# A nanobody against a PqqD family protein

The target is a PqqD family protein from Geodermatophilus, possibly a single domain of it.

Target sequence: MTDVLAIEPQGEHQFVVRMSRREETAESWSNLSPGILDDLGVREDDEEVLVRRTVAYLLEHQDVADFPDVVELEDVVATYADYLDVIRSATSR

Starting nanobody: EVQLVESGGGLVQTGDSLRLSCAASGSTSSIALHAWFRQAPGKQRELVARVISDSNIYYADFAKVRFTISRDTAKQTVYLQMSSLRPEDTAVYYCAVFARGVLYWGQGTQVTVSS

The two are predicted to dock like this:
């Protein structure tokens, strides 16, 4: 079962993400805040992986049909207290 | 569906200013953001700026000081005000909108900056 169909870089830490679940589809414009990228130690080559993990995380909290048109990484951090811990534990080993 | 028409490009001198316009038509109520991209000869297209709301605007580093994106929602038009133009700003400038998961593109307007 594949939730993320495509991630297309737009430059300047912006990405268009397409996702699908149970015949529902959504697309989102994601912005990876440079400050959060620095805090996580994410290099440019790894930004697409971070986008994929963030979308997967958000889909544990909402359906595809309700996925926001725009995702700001700072908003995810502010909204979900465990997000940074989940992401850091996936990258620490 | 959204249709976009850019205008305002041309040949200018180093240090000049230029204002690009992008008129949107069609299903404009579904637009989540407006953006300007550019593509110089032999280079990949790059984001210049995008606006989601008056308080949520992003600029590429090369554009932060010299360019301003703005909107006139009554006219369904987005602008890029470019100041202190340099030869390296020479490119085709594309208007884009993101609506219902689709990037819609204008045909582009040429900006040429001579020394």
């Amino acid at each position: 079962m594949t939730d993320v169909l495509a991630i297309e870089p737009q430059g300047e830490h912006q990405f268009v993400v397409r996702m699908s679940r149970r015949e529902e589809t959504a697309e989102s414009w994601s912005n990876l805040s440079p400050g959060i990228l620095d805090d996580l130690g994410v290099r440019e080559d790894d930004e697409e992986v971070l986008v994929r993990r963030t979308v997967a995380y958000l889909l544990e909290h909402q359906d595809v049909a309700d996925f926001p048109d725009v995702v700001e990484l700072e908003d995810v951090v502010a909204t979900y207290a465990d997000y940074l811990d989940v992401i850091r534990s996936a990258t620490s080993r | 569906e959204v249709q976009l028409v850019e205008s305002g490009g041309g040949l200018v001198q180093t240090g000049d200013s230029l204002r690009l316009s992008c008129a949107a038509s069609g299903s404009t109520s579904s637009i989540a953001l407006h953006a300007w991209f550019r593509q110089a000869p032999g280079k990949q297209r790059e984001l210049v700026a995008r606006v989601i709301s008056d308080s949520n605007i992003y600029y590429a580093d090369f554009a932060k000081v010299r360019f301003t994106i703005s909107r006139d929602t009554a006219k369904q038009t987005v602008y890029l005000q470019m100041s202190s133009l340099r030869p390296e700003d020479t490119a085709v400038y594309y208007c884009a909108v993101f609506a219902r998961g689709v990037l819609y593109w204008g045909q582009g307007t040429q900006v040429t900056v001579s020394s």

The target's site comprises strand residues (Q10, Q14, A26 to W29, N31, V70, E72), loop residues (E12, F67 to D69) and helical V64 and A65. Numbering runs sequentially along each chain, without an antibody scheme. All structures and outcomes here are model predictions, and experiments might show something different.

## Y58H

Is binding to the target diminished in the Y58H variant?

Result: No, predicted binding is undiminished. In CDR2, tyrosine packs against target E12 and hydrogen-bonds to its backbone. Histidine also packs and hydrogen-bonds there, apparently an even trade. The starting design stays.

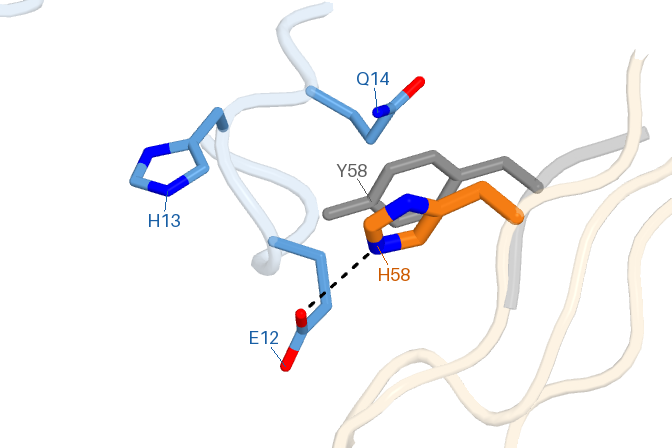
Y58H beside target E12, H13 and Q14, with the old side chain gray, the new one orange and target residues blue. These views use one predicted model apiece and draw its polar contacts as dashes; only those that persist from model to model count as bonds in the text.

## A32L

How would you characterise the binding outcome of A32L?

Result: Essentially unchanged binding is predicted. This CDR1 alanine rests against target D69. Leucine also reaches V70, but the added contact brings no clear benefit, and alanine stays.

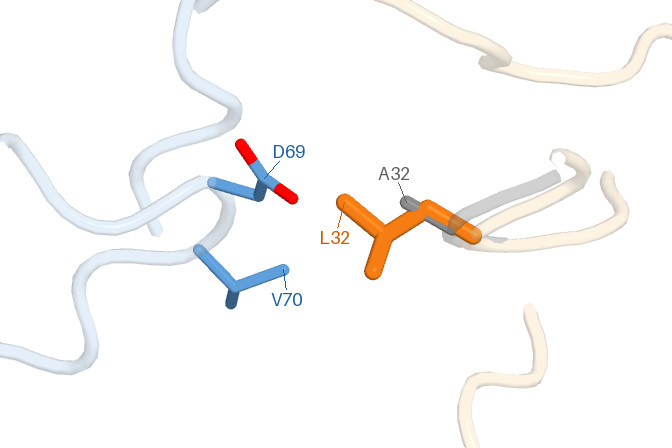
A32L beside target D69 and V70.

## R50K

Does R50K make the nanobody a weaker binder?

Result: Yes, weaker in the prediction. The CDR2 arginine hydrogen-bonds to target Q14 and forms a salt bridge with E72. With lysine, no reliable complex emerges. Charge is preserved, so arginine's reach and multiple hydrogen-bond donors may be what matters.

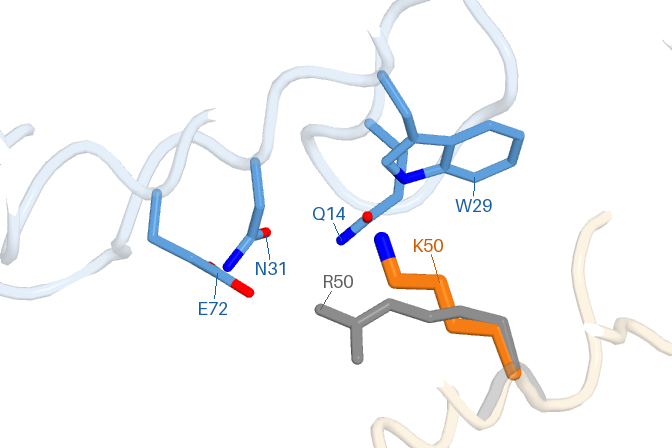
R50K laid onto the earlier pose, with target Q14, W29, N31 and E72.

## L33V

If L33V were built, would it beat the best design so far?

Result: Probably not; they are predicted to be even. Both side chains at this CDR1 position pack on target W29, though binder L103 loses its W29 contact in the variant. A smaller aliphatic residue seems adequate, but is not adopted.

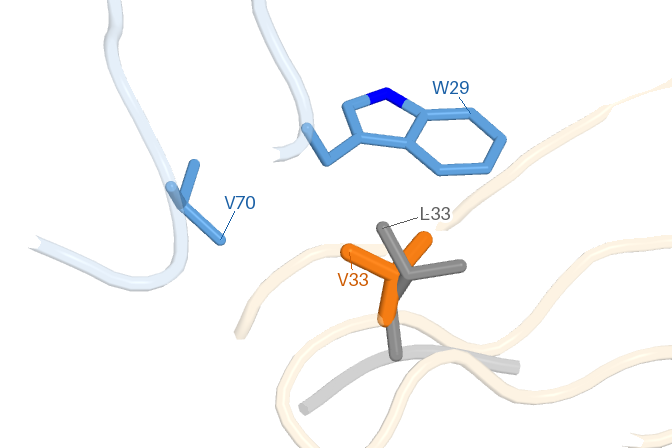
L33V beside target W29 and V70.

## F98S

Following F98S, how does the binder compare with the best design so far?

Result: It is predicted to bind worse. The CDR3 phenylalanine covers target V16, E27, S28 and W29. The serine variant cannot be placed with confidence, plausibly because a small polar group leaves that surface uncovered.

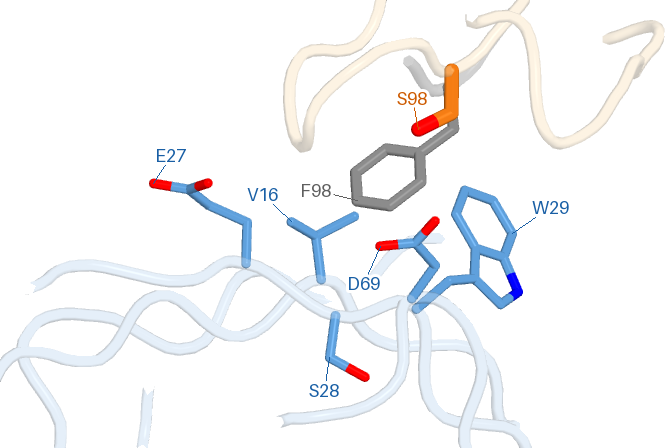
F98S laid onto the earlier pose, with target V16, E27 to W29 and D69.

## L33F

Might L33F be expected to bind more poorly?

Result: Yes, poorer binding is expected. Leucine fits against target W29, whereas phenylalanine leaves the binding geometry uncertain. Since valine is tolerated, the ring may simply be too bulky.

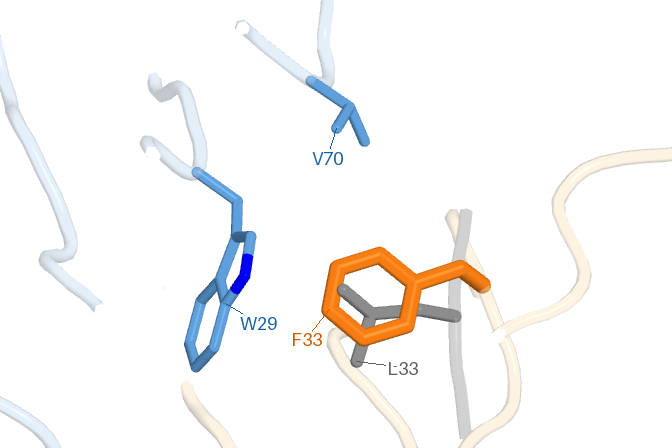
L33F beside target W29 and V70.

## F98G

Is binding diminished in the F98G variant?

Result: Yes, predicted binding is diminished. Glycine removes the side chain lying across target V16 and E27 to W29, and no dependable pose is found. As with serine, lost hydrophobic packing is the likely cause.

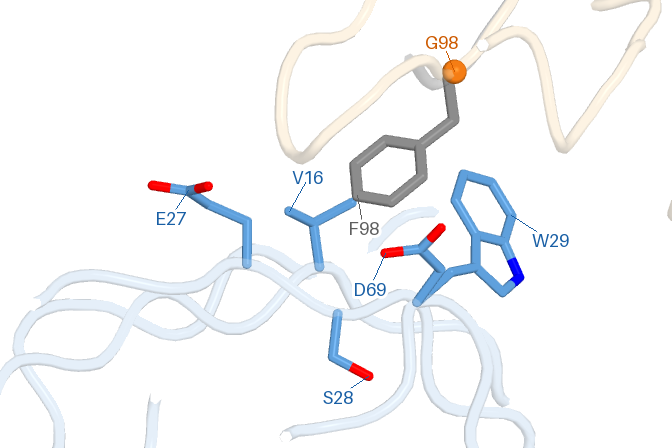
F98G laid onto the earlier pose, with target V16, E27 to W29 and D69.

## G101E

How would you characterise the outcome of G101E?

Result: Impaired binding is predicted. This CDR3 glycine only grazes target E27, and the glutamate variant has no convincing placement. A negative charge beside E27 may be repelled.

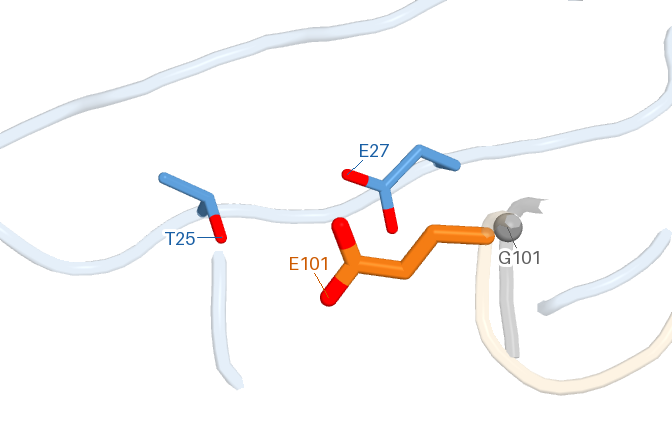
G101E laid onto the earlier pose, with target T25 and E27.

## Y58I

Can you tell me whether Y58I makes this a weaker binder?

Result: Not weaker; it is predicted to be stronger. Tyrosine's packing and hydrogen bond at target E12 give way to light contact with E12 and Q14, while binder L47 loses its packing on Q14. These contacts do not explain the gain. Y58I is carried forward.

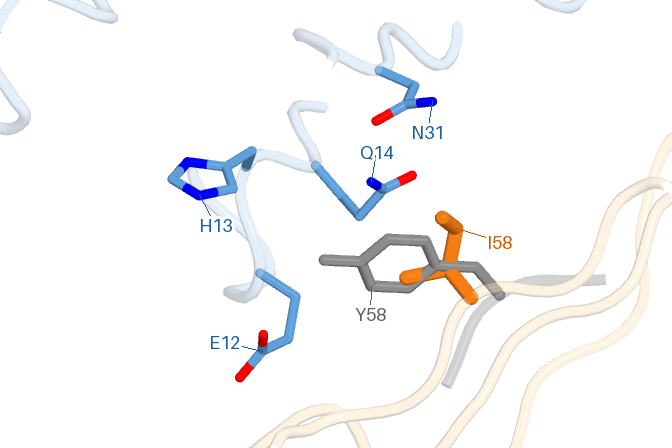
Y58I beside target E12, H13, Q14 and N31.

## L103F

Would an L103F variant beat the best design so far?

Result: Probably not; it is predicted to fall far short. The CDR3 leucine just brushes target Q10 and W29, and with phenylalanine the pose becomes unreliable. Light contact evidently need not mean room for a ring.

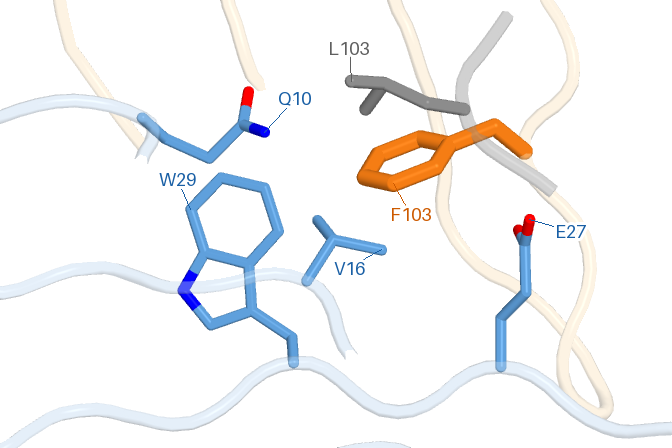
L103F beside target Q10, V16, E27 and W29.

## F98L

Following F98L, how does the binder compare with the best design so far?

Result: It is predicted to bind far better. Leucine gives up target V16 but keeps E27, S28, W29 and D69, which phenylalanine also contacts by this stage. Binder L33 gains packing on target V70, and framework residues F37 and L47 on target W29 and Q10, respectively. Binder R50 loses its E72 salt bridge, and binder A60 its E12 contact.

A more compact hydrophobic residue may let the surrounding surfaces settle together. F98L joins Y58I.

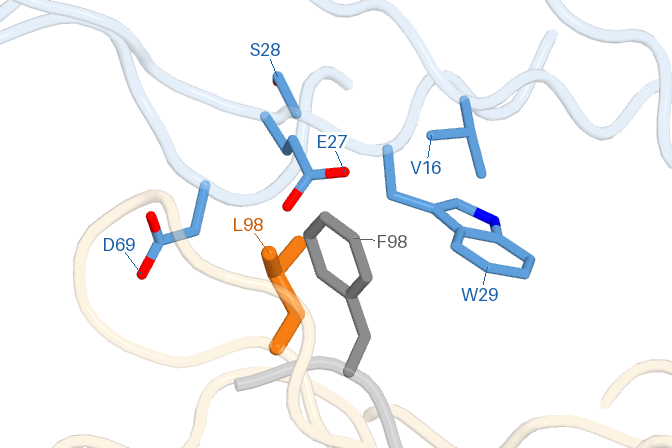
F98L beside target V16, E27 to W29 and D69.

## L98R

Might L98R be expected to bind more poorly?

Result: Yes, far poorer binding is expected. Leucine packs on target E27 to W29 and D69, while arginine yields no trustworthy complex. Despite the nearby acids, this spot probably cannot accommodate a long, charged side chain.

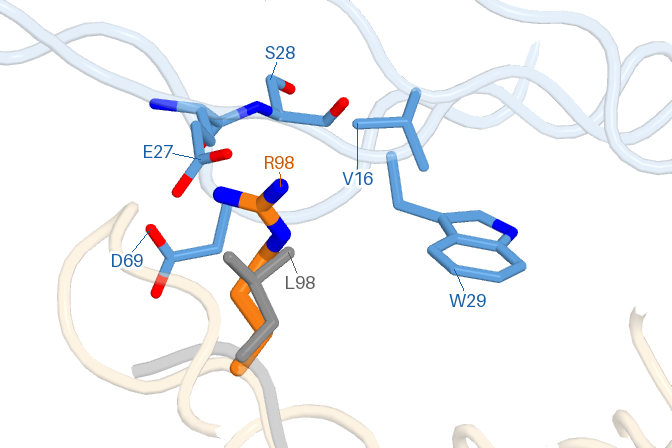
L98R laid onto the earlier pose, with target V16, E27 to W29 and D69.

## N56F

Is binding diminished in the N56F variant?

Result: Yes, predicted binding is greatly diminished. The CDR2 asparagine hydrogen-bonds to target E72, and its replacement leaves the pose unresolved. Phenylalanine cannot make that bond and may crowd the carboxylate.

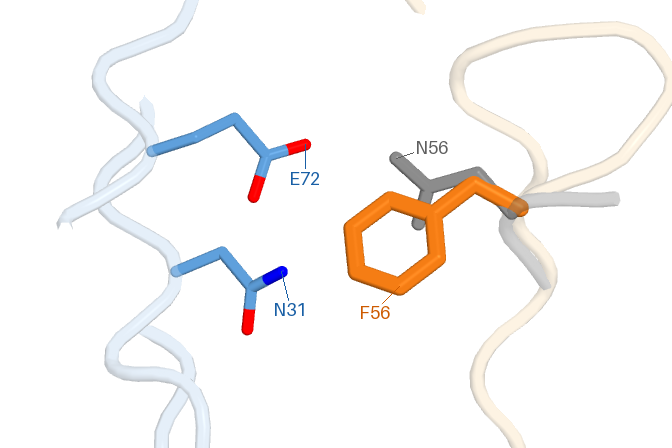
N56F laid onto the earlier pose, with target N31 and E72.

## L98Q

How would you characterise the outcome of L98Q?

Result: Severely impaired binding is predicted. Leucine's packing around target W29 gives way to an uncertain pose. Glutamine is similar in size but polar, suggesting that hydrophobicity matters here as well as volume.

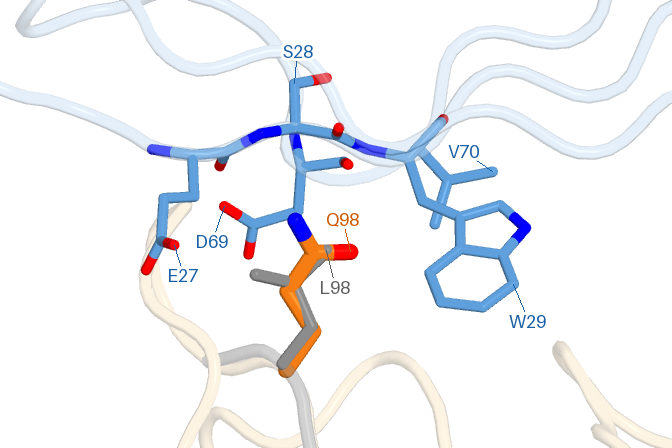
L98Q laid onto the earlier pose, with target E27 to W29, D69 and V70.

## Y59D

Does Y59D make the nanobody a weaker binder?

Result: Yes, much weaker in the prediction. This CDR2 tyrosine makes only glancing contact with target E12, yet the aspartate variant finds no credible fit. Charge repulsion, or lost support for the nanobody's own fold, could be responsible.

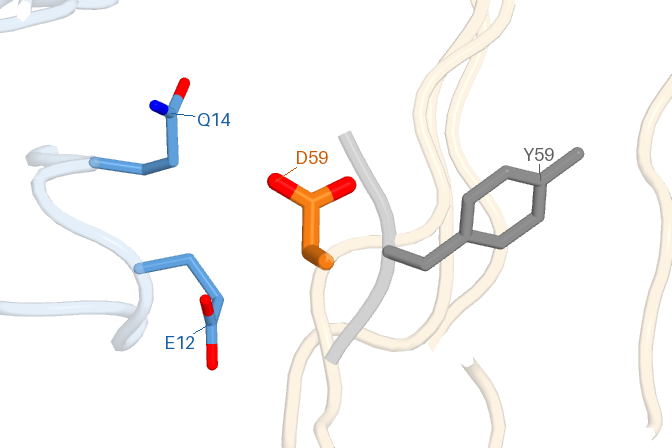
Y59D laid onto the earlier pose, with target E12 and Q14.

## A32K

If A32K were built, would it beat the best design so far?

Result: Probably not; it is predicted to fall well short. Lysine packs on target D69 as alanine does, without forming a salt bridge, and binder L33 loses target V70. Given the earlier tolerance of leucine, an unpaired charge seems a likelier problem than size alone.

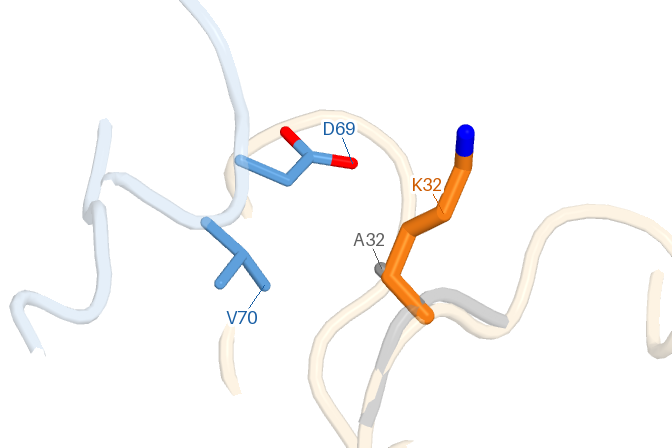
A32K beside target D69 and V70.

## G101K

Following G101K, how does the binder compare with the best design so far?

Result: It is predicted to bind better. By now, the glycine's backbone hydrogen-bonds to target E27 and D69. Lysine keeps both bonds, packs along A26, E27, A65, F67 and D69, and hydrogen-bonds to the backbones of A65 and F67. Its amino group can donate to carbonyl oxygens, and its charge probably suits this acidic neighbourhood, consistent with glutamate's earlier setback. G101K is kept.

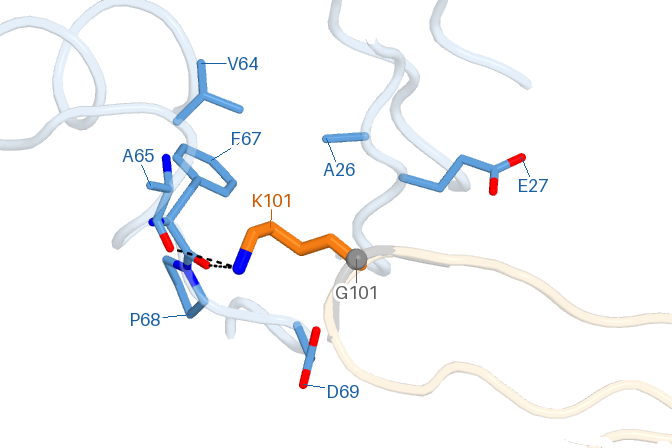
G101K beside target A26, E27, V64, A65 and F67 to D69.

## The final design

The best design overall is Y58I/F98L/G101K, with a confidently modelled interface and far better predicted binding than the start.

Final sequence: EVQLVESGGGLVQTGDSLRLSCAASGSTSSIALHAWFRQAPGKQRELVARVISDSNIIYADFAKVRFTISRDTAKQTVYLQMSSLRPEDTAVYYCAVLARKVLYWGQGTQVTVSS

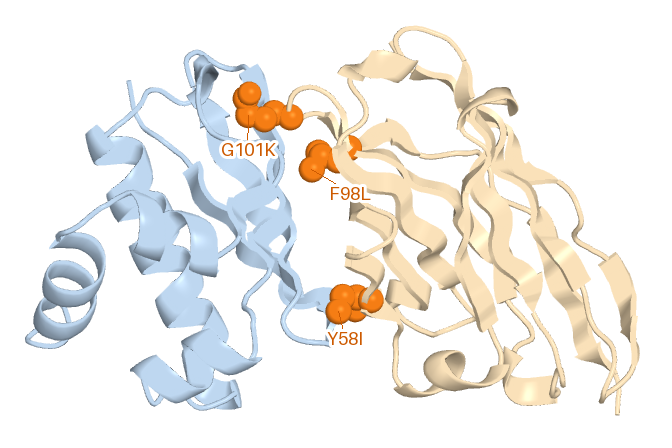
The final complex, with the target pale blue, the binder pale orange and the changed side chains as orange spheres.

## What this target wants

The predictions favor hydrophobic packing around target W29, supplied by binder L33, F37, L47 and especially L98. Position 98 does best with leucine, and position 33 accepts leucine or valine. Alongside, CDR3 backbone bonds hold target E27 and D69, while lysine at binder 101 reaches the backbone of target A65 and F67.

In CDR2, the predictions favor R50 and N56 as hydrogen-bond partners for target Q14 and E72, and isoleucine at 58 beside target E12 and Q14.

On the binder, they argue against phenylalanine at 33, 56 or 103; tiny, polar or charged residues at 98; acids at 59 or 101; and lysine at 32 or 50. A nearby target acid is not, by itself, a reason to add positive charge.